Target: SET domain-containing protein, from Chitinophagales.

Target sequence: MELLENQLTVKISTLPNAGKGLFTKKAIIKGDKIVEYTGKITTWKEVEHTEGTNPYIFYVNKNHVIDASKDESSIAKYANDARGLTRITGLVNNTEFVEEGTRVFLIATKDIPKGGEIFVGYGKEYWDTVKFNMKIDKDAAAKKAAGTKKKKKKAKK

Starting binder: MKDEIIRFMFRVLRKYRNAPKEYKKAMAELIEEVDESDSEEDQREILKEFLKVVQIIREEAKQ

A model of the two together, with the target as the first chain:
Amino acid sequence: MELLENQLTVKISTLPNAGKGLFTKKAIIKGDKIVEYTGKITTWKEVEHTEGTNPYIFYVNKNHVIDASKDESSIAKYANDARGLTRITGLVNNTEFVEEGTRVFLIATKDIPKGGEIFVGYGKEYWDTVKFNMKIDKDAAAKKAAGTKKKKKKAKK
Amino acid sequence: MKDEIIRFMFRVLRKYRNAPKEYKKAMAELIEEVDESDSEEDQREILKEFLKVVQIIREEAKQ
């Protein structure tokens, strides 16, 4: 593996309450292939996926699942999304996951300075899904955030 | 279509990996429901429920 892995380091993310994050010790140029999302190659049937305790599963298809949860050498799993729970002015996504067959790579979508945190965004497929959700759940922040159906039904039984 | 939805749902689960355990379990169960479904209509309805969990997580994080 001759990607940029040797210049990467894992430490506490600059995003509040995001835990560990992925950082680069040297500048990264837009278009660079940075690191592979590695882990145990397994299948959907074999991997434990029902308890929510393994968020480091990368599902390629039911016959090719990458499980990074116990792979200490897999560092791509630590890349956070800058658009997550907490938004910090000036922090933006600068990479995306790109699938090449059954292999998955972090690719720089813009230059990343020395010492910068690597943030991974989602590609077109994610945005297509969000558009679908927006058609169905307009005003979701107002009504759906209050748990419209669930919170109203579960009010102190 | 099923594979794309499951892949999307896991990307979201990873994004919110620091959310409370209860919500992550609910998300994982909904992914399993997508896998067990036989129709695209059911998969869309399950995805809607999944996104409601995400909205709850986001709302609670603001507090």
């Amino acid at each position: 593996m001759e990607l940029l892995e040797n210049q990467l380091t894992v430490k506490i993310s600059t995003l509040p309450n995001a835990g560990k994050g992925l950082f680069t010790k040297k500048a990264i140029i837009k278009g660079d292939k940075i690191v592979e999302y590695t882990g145990k190659i397994t299948t959907w049937k074999e991997v434990e996926h029902t308890e929510g305790t393994n968020p480091y599963i990368f599902y390629v298809n039911k016959n090719h699942v990458i499980d990074a949860s116990k792979d200490e050498s897999s560092i791509a799993k630590y890349a956070n999304d800058a658009r997550g729970l907490t938004r910090i002015t000036g922090l933006v996504n600068n990479t995306e996951f790109v699938e090449e067959g059954t292999r998955v790579f972090l690719i720089a979508t813009k230059d990343i300075p020395k010492g910068g945190e690597i943030f991974v965004g989602y590609g077109k497929e994610y945005w297509d899904t969000v558009k679908f959700n927006m058609k169905i759940d307009k005003d979701a922040a107002a009504k759906k955030a209050a748990g419209t159906k669930k919170k109203k039904k579960k009010a102190k039984k | 279509m099923k594979d794309e939805i499951i892949r999307f749902m896991f990307r979201v689960l990873r994004k919110y990996r620091n959310a409370p355990k209860e919500y992550k379990k609910a998300m994982a169960e909904l992914i399993e429901e997508v896998d067990e479904s036989d129709s695209e209509e059911d998969q869309r309805e399950i995805l809607k429920e999944f996104l409601k969990v995400v909205q709850i997580i986001r709302e609670e994080a603001k507090q």

Every structure and every outcome described here is computed by a prediction model; nothing has been measured in the lab.

## Variant 1: R11P and E59V

The model says R11P together with E59V weakens the predicted interface with the target, so the starting design stays the best design so far. R11 sits in the binder's helix 1, where its side chain forms a salt bridge with the target's E99 and rests against the target's Y122, while its backbone hydrogen-bonds to Y122. E59, in helix 3, has no steady partner. With both swaps in place the binder is no longer placed reliably, so no new contacts can be read. Proline carries no charge to answer E99 and fits poorly inside a helix, which may explain the loss, though the pair was not tested apart.

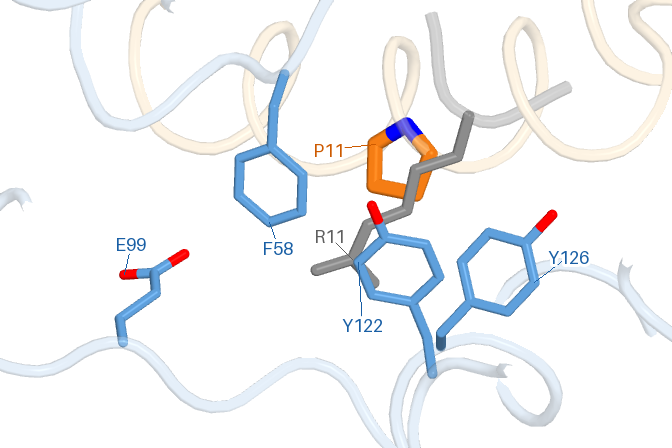
Close-up of R11P with the target's F58, E99, Y122 and Y126; the old side chain is gray, the new one orange and the target's residues blue. Each close-up shows one of several predicted models, with close polar atoms joined by dashes; the text counts only contacts that most of the models share.

## Variant 2: D3S and E32Y

It would seem from the predictions that D3S with E32Y leaves affinity for the target lower, and neither swap is kept. D3, near the start of helix 1, hydrogen-bonds to the target's Y59 and lies against Y59 and N61. E32, in helix 2, hydrogen-bonds to the target's H49. The new model gives no trustworthy placement, so what S3 and Y32 do is unknown. One plausible reading is that both swaps remove an acidic group from a polar contact, but nothing here shows which matters more.

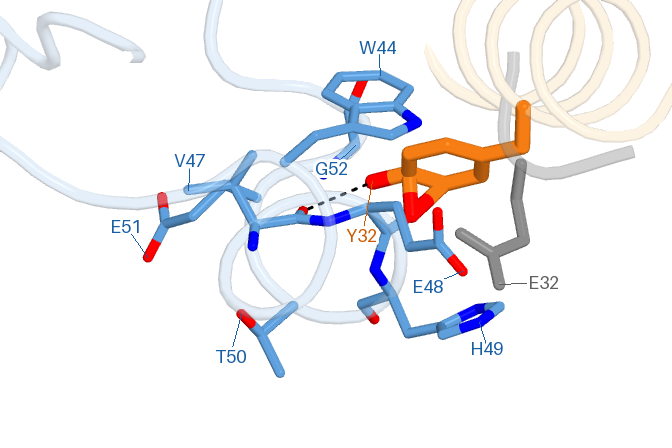
Close-up of E32Y with the target's W44, V47, E48, H49, T50, E51 and G52.

## Variant 3: I6L

Flagging I6L: predicted to be probably indistinguishable from the best design so far, which stays unchanged. I6, in helix 1, packs against the target's W44 and Y59; L6 keeps Y59 but lets go of W44. The binder also shifts a little. K15 and Y16 now reach the target's G84, and R17 hydrogen-bonds to the backbone of Y78, while K25 loses its salt bridge with E51 and A28 leaves T50. Isoleucine and leucine are equally greasy and alike in size, which probably explains why so little changes overall.

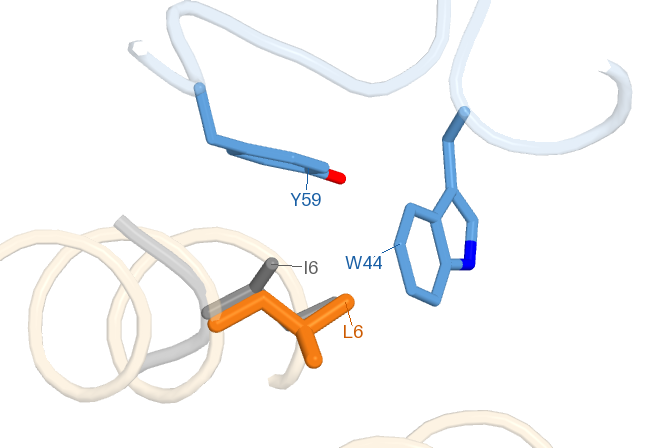
Close-up of I6L with the target's W44 and Y59.

## Variant 4: E33Q and D35H

The binder is changed by E33Q and D35H, both in helix 2. What follows for predicted binding is enhancement, and a large one, so both swaps are carried forward. D35 hydrogen-bonds to the target's W44 and packs against it. H35 keeps that partner and adds Y59, touching and hydrogen-bonding to both. Residue 33 has no steady contact as either glutamate or glutamine. Histidine's ring can stack on aromatic neighbors and still hydrogen-bond, so it looks well suited to this spot. That makes H35 the likelier source of the gain, but the two swaps were never separated.

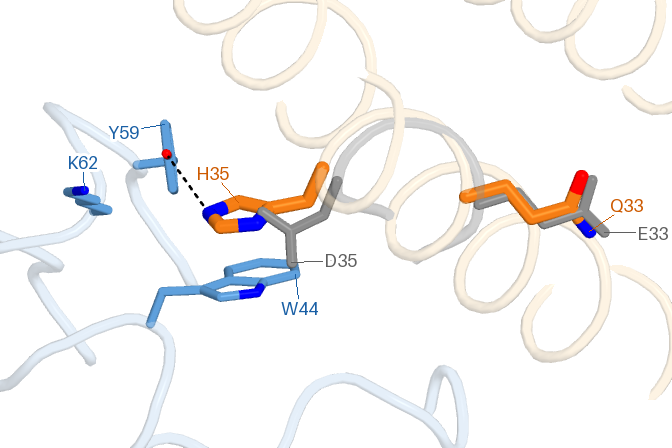
Close-up of D35H and E33Q with the target's W44, Y59 and K62.

## Variant 5: R14V and I56D

The predicted binding outcome for R14V with I56D, with the best design so far as the point of comparison, is a wash, and neither swap is adopted. R14, in helix 1, packs on the target's P55 and Y56 and hydrogen-bonds to the backbone of I57. V14 is shorter and cannot hydrogen-bond through its side chain, and it keeps only P55. Residue 56, in helix 3, touches nothing steadily before or after. The pose shifts too: R17 loses Y56, K25 leaves E51, and K15 comes close to R87, another positive charge. The contacts suggest a cost that the predicted outcome does not show, and nothing here explains why.

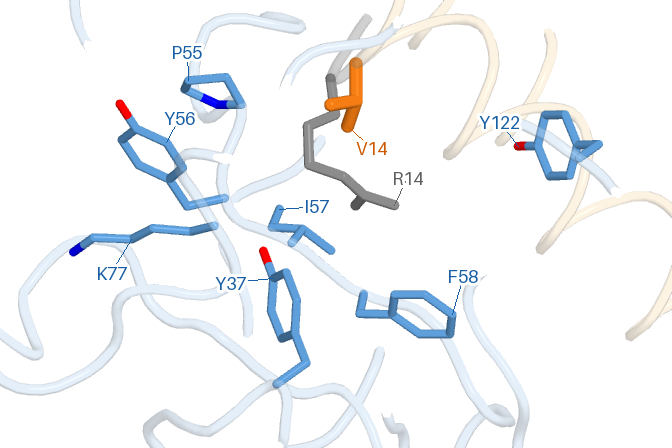
Close-up of R14V with the target's Y37, P55, Y56, I57, F58, K77 and Y122.

## Variant 6: D3Q

The model says D3Q leaves the predicted interface with the target intact, and the best design so far keeps D3. The aspartate's hydrogen bond to the target's Y59 and its contact with N61 disappear; Q3 simply rests on Y59. As the pose shifts, R7 gains a hydrogen bond to the backbone of Y59, E32 gains one to W44, and R58 reaches L85. Against that, K15 drops its salt bridge with D81 and Y16 leaves L85. Glutamine is still polar, and the gains and losses elsewhere may roughly cancel.

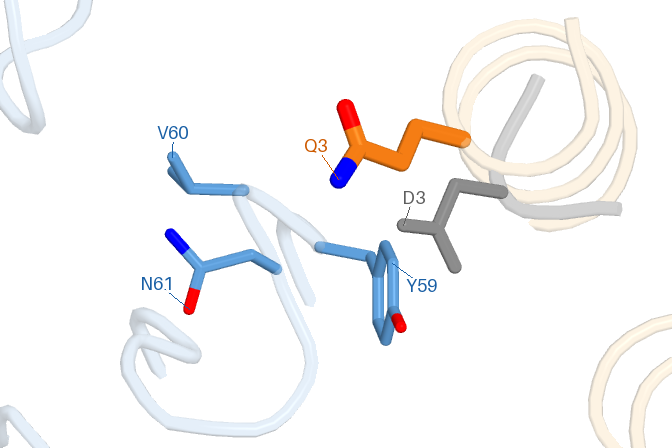
Close-up of D3Q with the target's Y59, V60 and N61.

## Variant 7: R7F, I31M and E60Y

It would seem from the predictions that R7F, I31M and E60Y together leave affinity for the target much lower, and all three are dropped. R7, in helix 1, does several jobs: it forms a salt bridge with the target's E99, hydrogen-bonds to the backbone of V60 and packs on Y59. I31, in helix 2, packs on W44, and E60, in helix 3, has no steady partner. The new complex cannot be placed with confidence. Phenylalanine can offer E99 no positive charge, which makes R7F a reasonable suspect, but the three swaps came as a set.

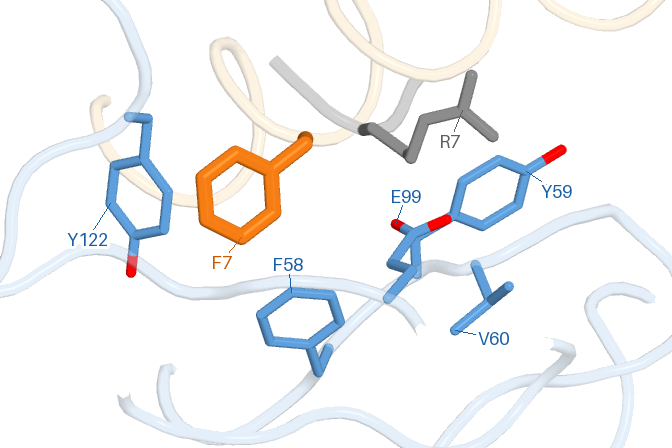
Close-up of R7F with the target's F58, Y59, V60, E99 and Y122.

## Variant 8: E29D

Flagging E29D: predicted to be probably indistinguishable from the best design so far, which is retained. Residue 29, in helix 2, only grazes the target's T50, and it does so equally lightly as glutamate or aspartate. The swap shortens the side chain and keeps its negative charge, so a quiet result is unsurprising at the edge of the interface. The pose does move slightly: F8 comes away from the target's W127, and K25 loses its salt bridge with E51.

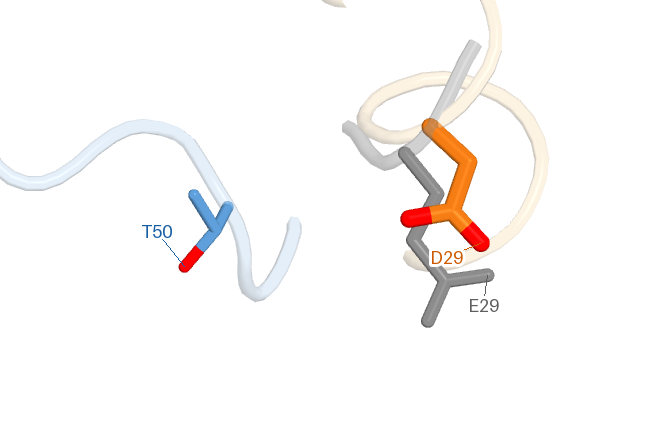
Close-up of E29D with the target's T50.

## Variant 9: R7P, F10Y and R58K

The binder is changed by R7P, F10Y and R58K. What follows for predicted binding is impairment, and the best design so far stands. P7 still leans on the target's Y59 but gives up the salt bridge with E99 and the hydrogen bond to the backbone of V60. Y10, also in helix 1, keeps all of F10's neighbors: W44, I57 and Y59. K58, in helix 3, loses R58's hydrogen bond to the backbone of G84 and only brushes L85. D3 also loses its contacts with Y59 and N61. The missing charge at residue 7 is a likely contributor, though the grouping prevents a firm verdict.

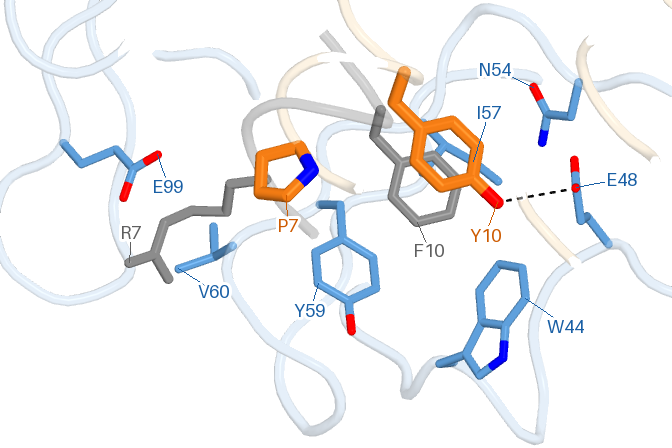
Close-up of F10Y and R7P with the target's W44, E48, N54, I57, Y59, V60 and E99.

## Variant 10: E49D

The predicted binding outcome for E49D, with the best design so far as the point of comparison, is a wash, so E49 remains. This helix 3 residue has no steady contact with the target before or after the swap. The charge is unchanged and the side chain is only slightly shorter, so there is little here for the target to notice.

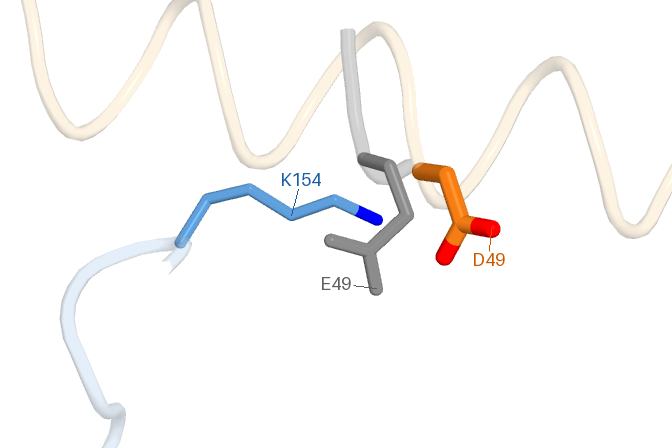
Close-up of E49D with the target's K154.

## Variant 11: K15H

The model says K15H weakens the predicted interface with the target, and K15 is kept. In helix 1, K15 forms a salt bridge with the target's D81, hydrogen-bonds to the backbone of R83 and packs on D81 and G84. H15 still touches D81, and adds R83 and Y122, but both the salt bridge and the hydrogen bond are gone. V12 picks up Y122 as well, without rescuing the result. Histidine is shorter than lysine and mostly uncharged at neutral pH, so it probably answers D81 less well. This swap was made alone, so the predicted loss belongs to it.

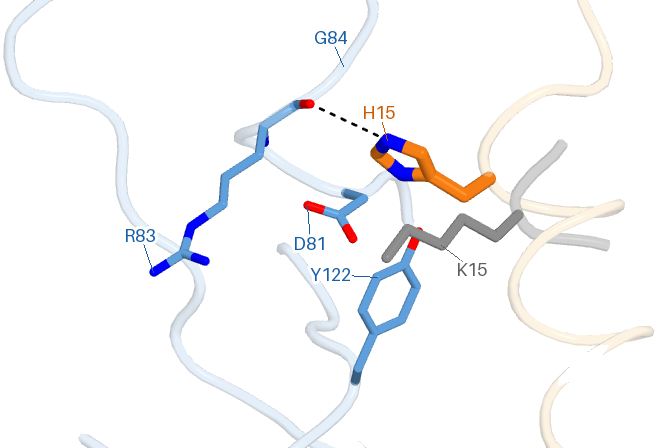
Close-up of K15H with the target's D81, R83, G84 and Y122.

## Variant 12: A28E

It would seem from the predictions that A28E leaves affinity for the target where it was, and A28 stays. In helix 2, the small alanine touches only the target's T50. E28 packs on H49 and T50 and hydrogen-bonds to the backbone of T50, E51 and G52. R7, R14 and K21 gain contacts too, yet K25 loses its salt bridge with E51. Placing a new negative charge near E51 may offset some of the benefit. Extra contacts do not guarantee a better predicted binder.

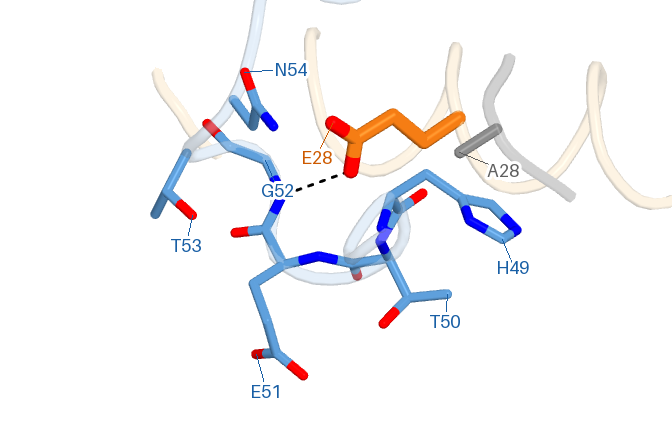
Close-up of A28E with the target's H49, T50, E51, G52, T53 and N54.

## Variant 13: E60W

Flagging E60W: predicted to be probably indistinguishable from the best design so far, which is unchanged. Residue 60, in helix 3, has no steady contact with the target as glutamate, and the much larger, aromatic tryptophan finds none either. Bulk seems to help little where there is no target surface within reach.

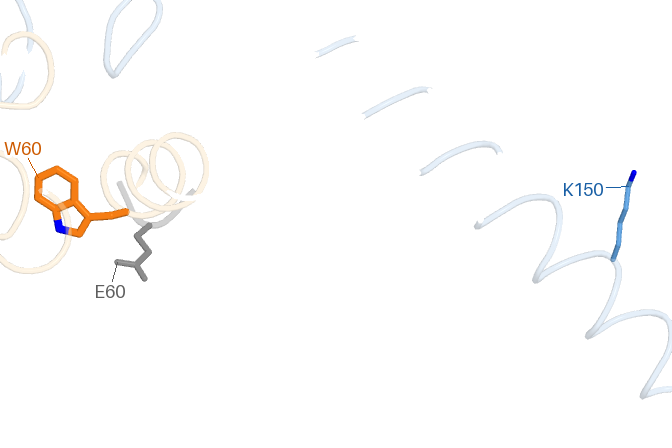
Close-up of E60W with the target's K150.

## Variant 14: R11Y

The binder is changed by R11Y alone. What follows for predicted binding is enhancement, and Y11 is carried forward. R11's salt bridge with the target's E99 is lost. In exchange, Y11 packs on F97, G121 and Y122, and hydrogen-bonds to D81 and to the backbone of Y122. The pose shifts: R7 gains V60 and the backbone of Y59, F10 gains H49, and R17 lets go of Y56. Tyrosine pairs an aromatic ring with a polar hydroxyl, which seems to suit a patch holding both aromatic residues and an acid.

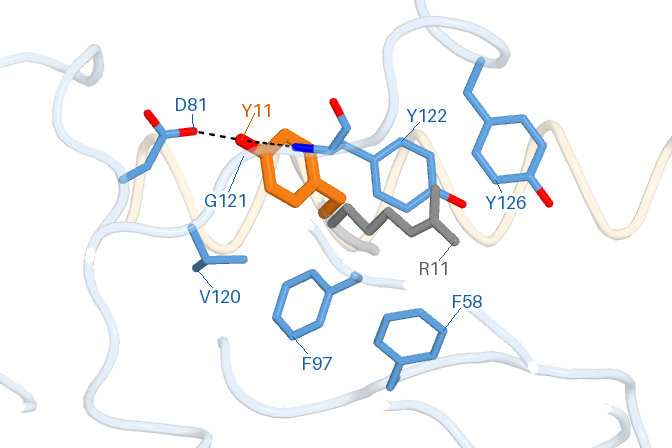
Close-up of R11Y with the target's F58, D81, F97, V120, G121, Y122 and Y126.

## Variant 15: R17F, K48R and R58E

The predicted binding outcome for R17F, K48R and R58E, with the best design so far as the point of comparison, is a gain, and all three are carried forward. In the loop after helix 1, F17 gives up R17's hydrogen bonds to N80 and the backbone of A18, but packs on the target's T53 and P55. In helix 3, R48 loses K48's contact with M134, while E58 forms a salt bridge with R87, where R58 had faced a like charge. I5 also reaches Y126, and K15 reaches W127. Replacing repulsion with attraction at residue 58 is a plausible help, but the three swaps share the credit.

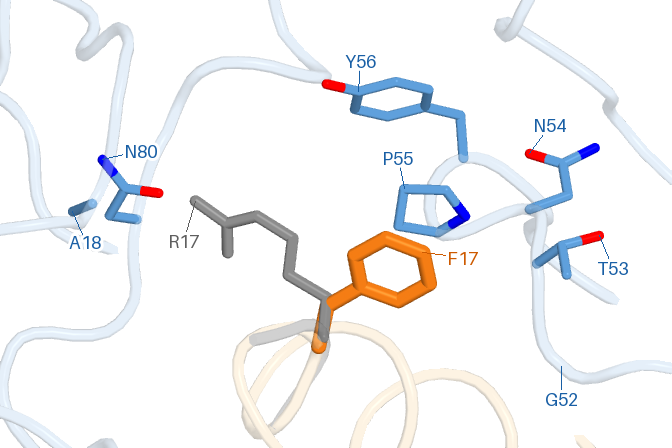
Close-up of R17F with the target's A18, G52, T53, N54, P55, Y56 and N80.

## Variant 16: Y16F, E32K and Q55H

The model says Y16F, E32K and Q55H together weaken the predicted interface with the target, and none is kept. F16 still packs on the target's L85, and K32 still packs on W44. H55 loses only Q55's faint touch on M134. Elsewhere, I5 leaves Y126, R7 leaves V60 and F8 leaves G123. The swapped residues' own contacts hardly account for the drop, and the trio cannot be untangled.

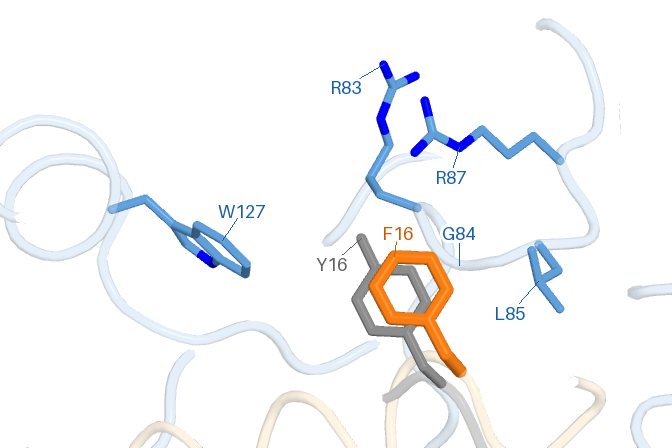
Close-up of Y16F with the target's R83, G84, L85, R87 and W127.

## The resulting binder

The overall best is the design carrying E33Q, D35H, R11Y, R17F, K48R and R58E, predicted to bind far better than the starting design.

Final binder: MKDEIIRFMFYVLRKYFNAPKEYKKAMAELIEQVHESDSEEDQREILREFLKVVQIIEEEAKQ

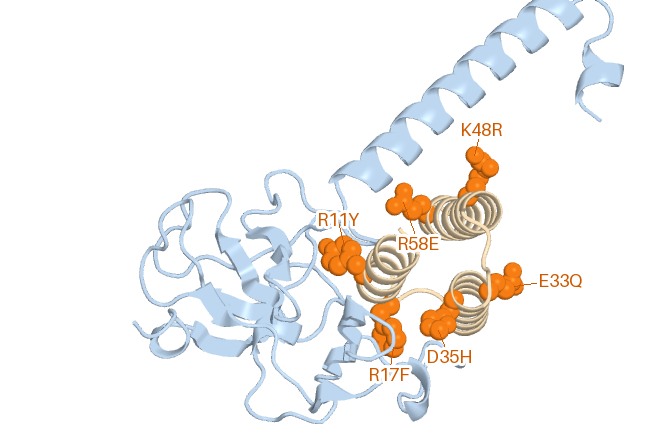
The whole final complex, with the target pale blue, the binder pale orange and the side chains that differ from the start shown as orange spheres.

## What this target wants from a binder

The predictions favor a helix 1 that mixes aromatic and positively charged side chains. Residue 11 offers the clearest lesson: tyrosine, tested alone, beats arginine beside the target's D81, F97 and Y122. Residue 15 should stay lysine to pair with D81, since histidine alone does worse. Arginine looks valuable at residue 7, near E99 and the backbone of Y59 and V60; phenylalanine and proline both appear only in losing groups. F10 fills an aromatic and greasy pocket formed by W44, I57 and Y59.

In helix 2, histidine at residue 35 seems well matched to W44 and Y59, though it arrived with E33Q. Glutamate at residue 32 is the cautious choice, because tyrosine and lysine there both came in losing combinations. Phenylalanine at residue 17, against T53 and P55, and glutamate at residue 58, facing R87, are promising but unproven individually.

Some positions are forgiving: I6L, D3Q, A28E and E29D change little in the predictions, as do E49D and E60W away from the interface. What to avoid is losing the charge that answers D81, placing like charges together, and putting proline within helix 1, where both attempts came in losing groups. Counting contacts is no substitute for judging which ones matter.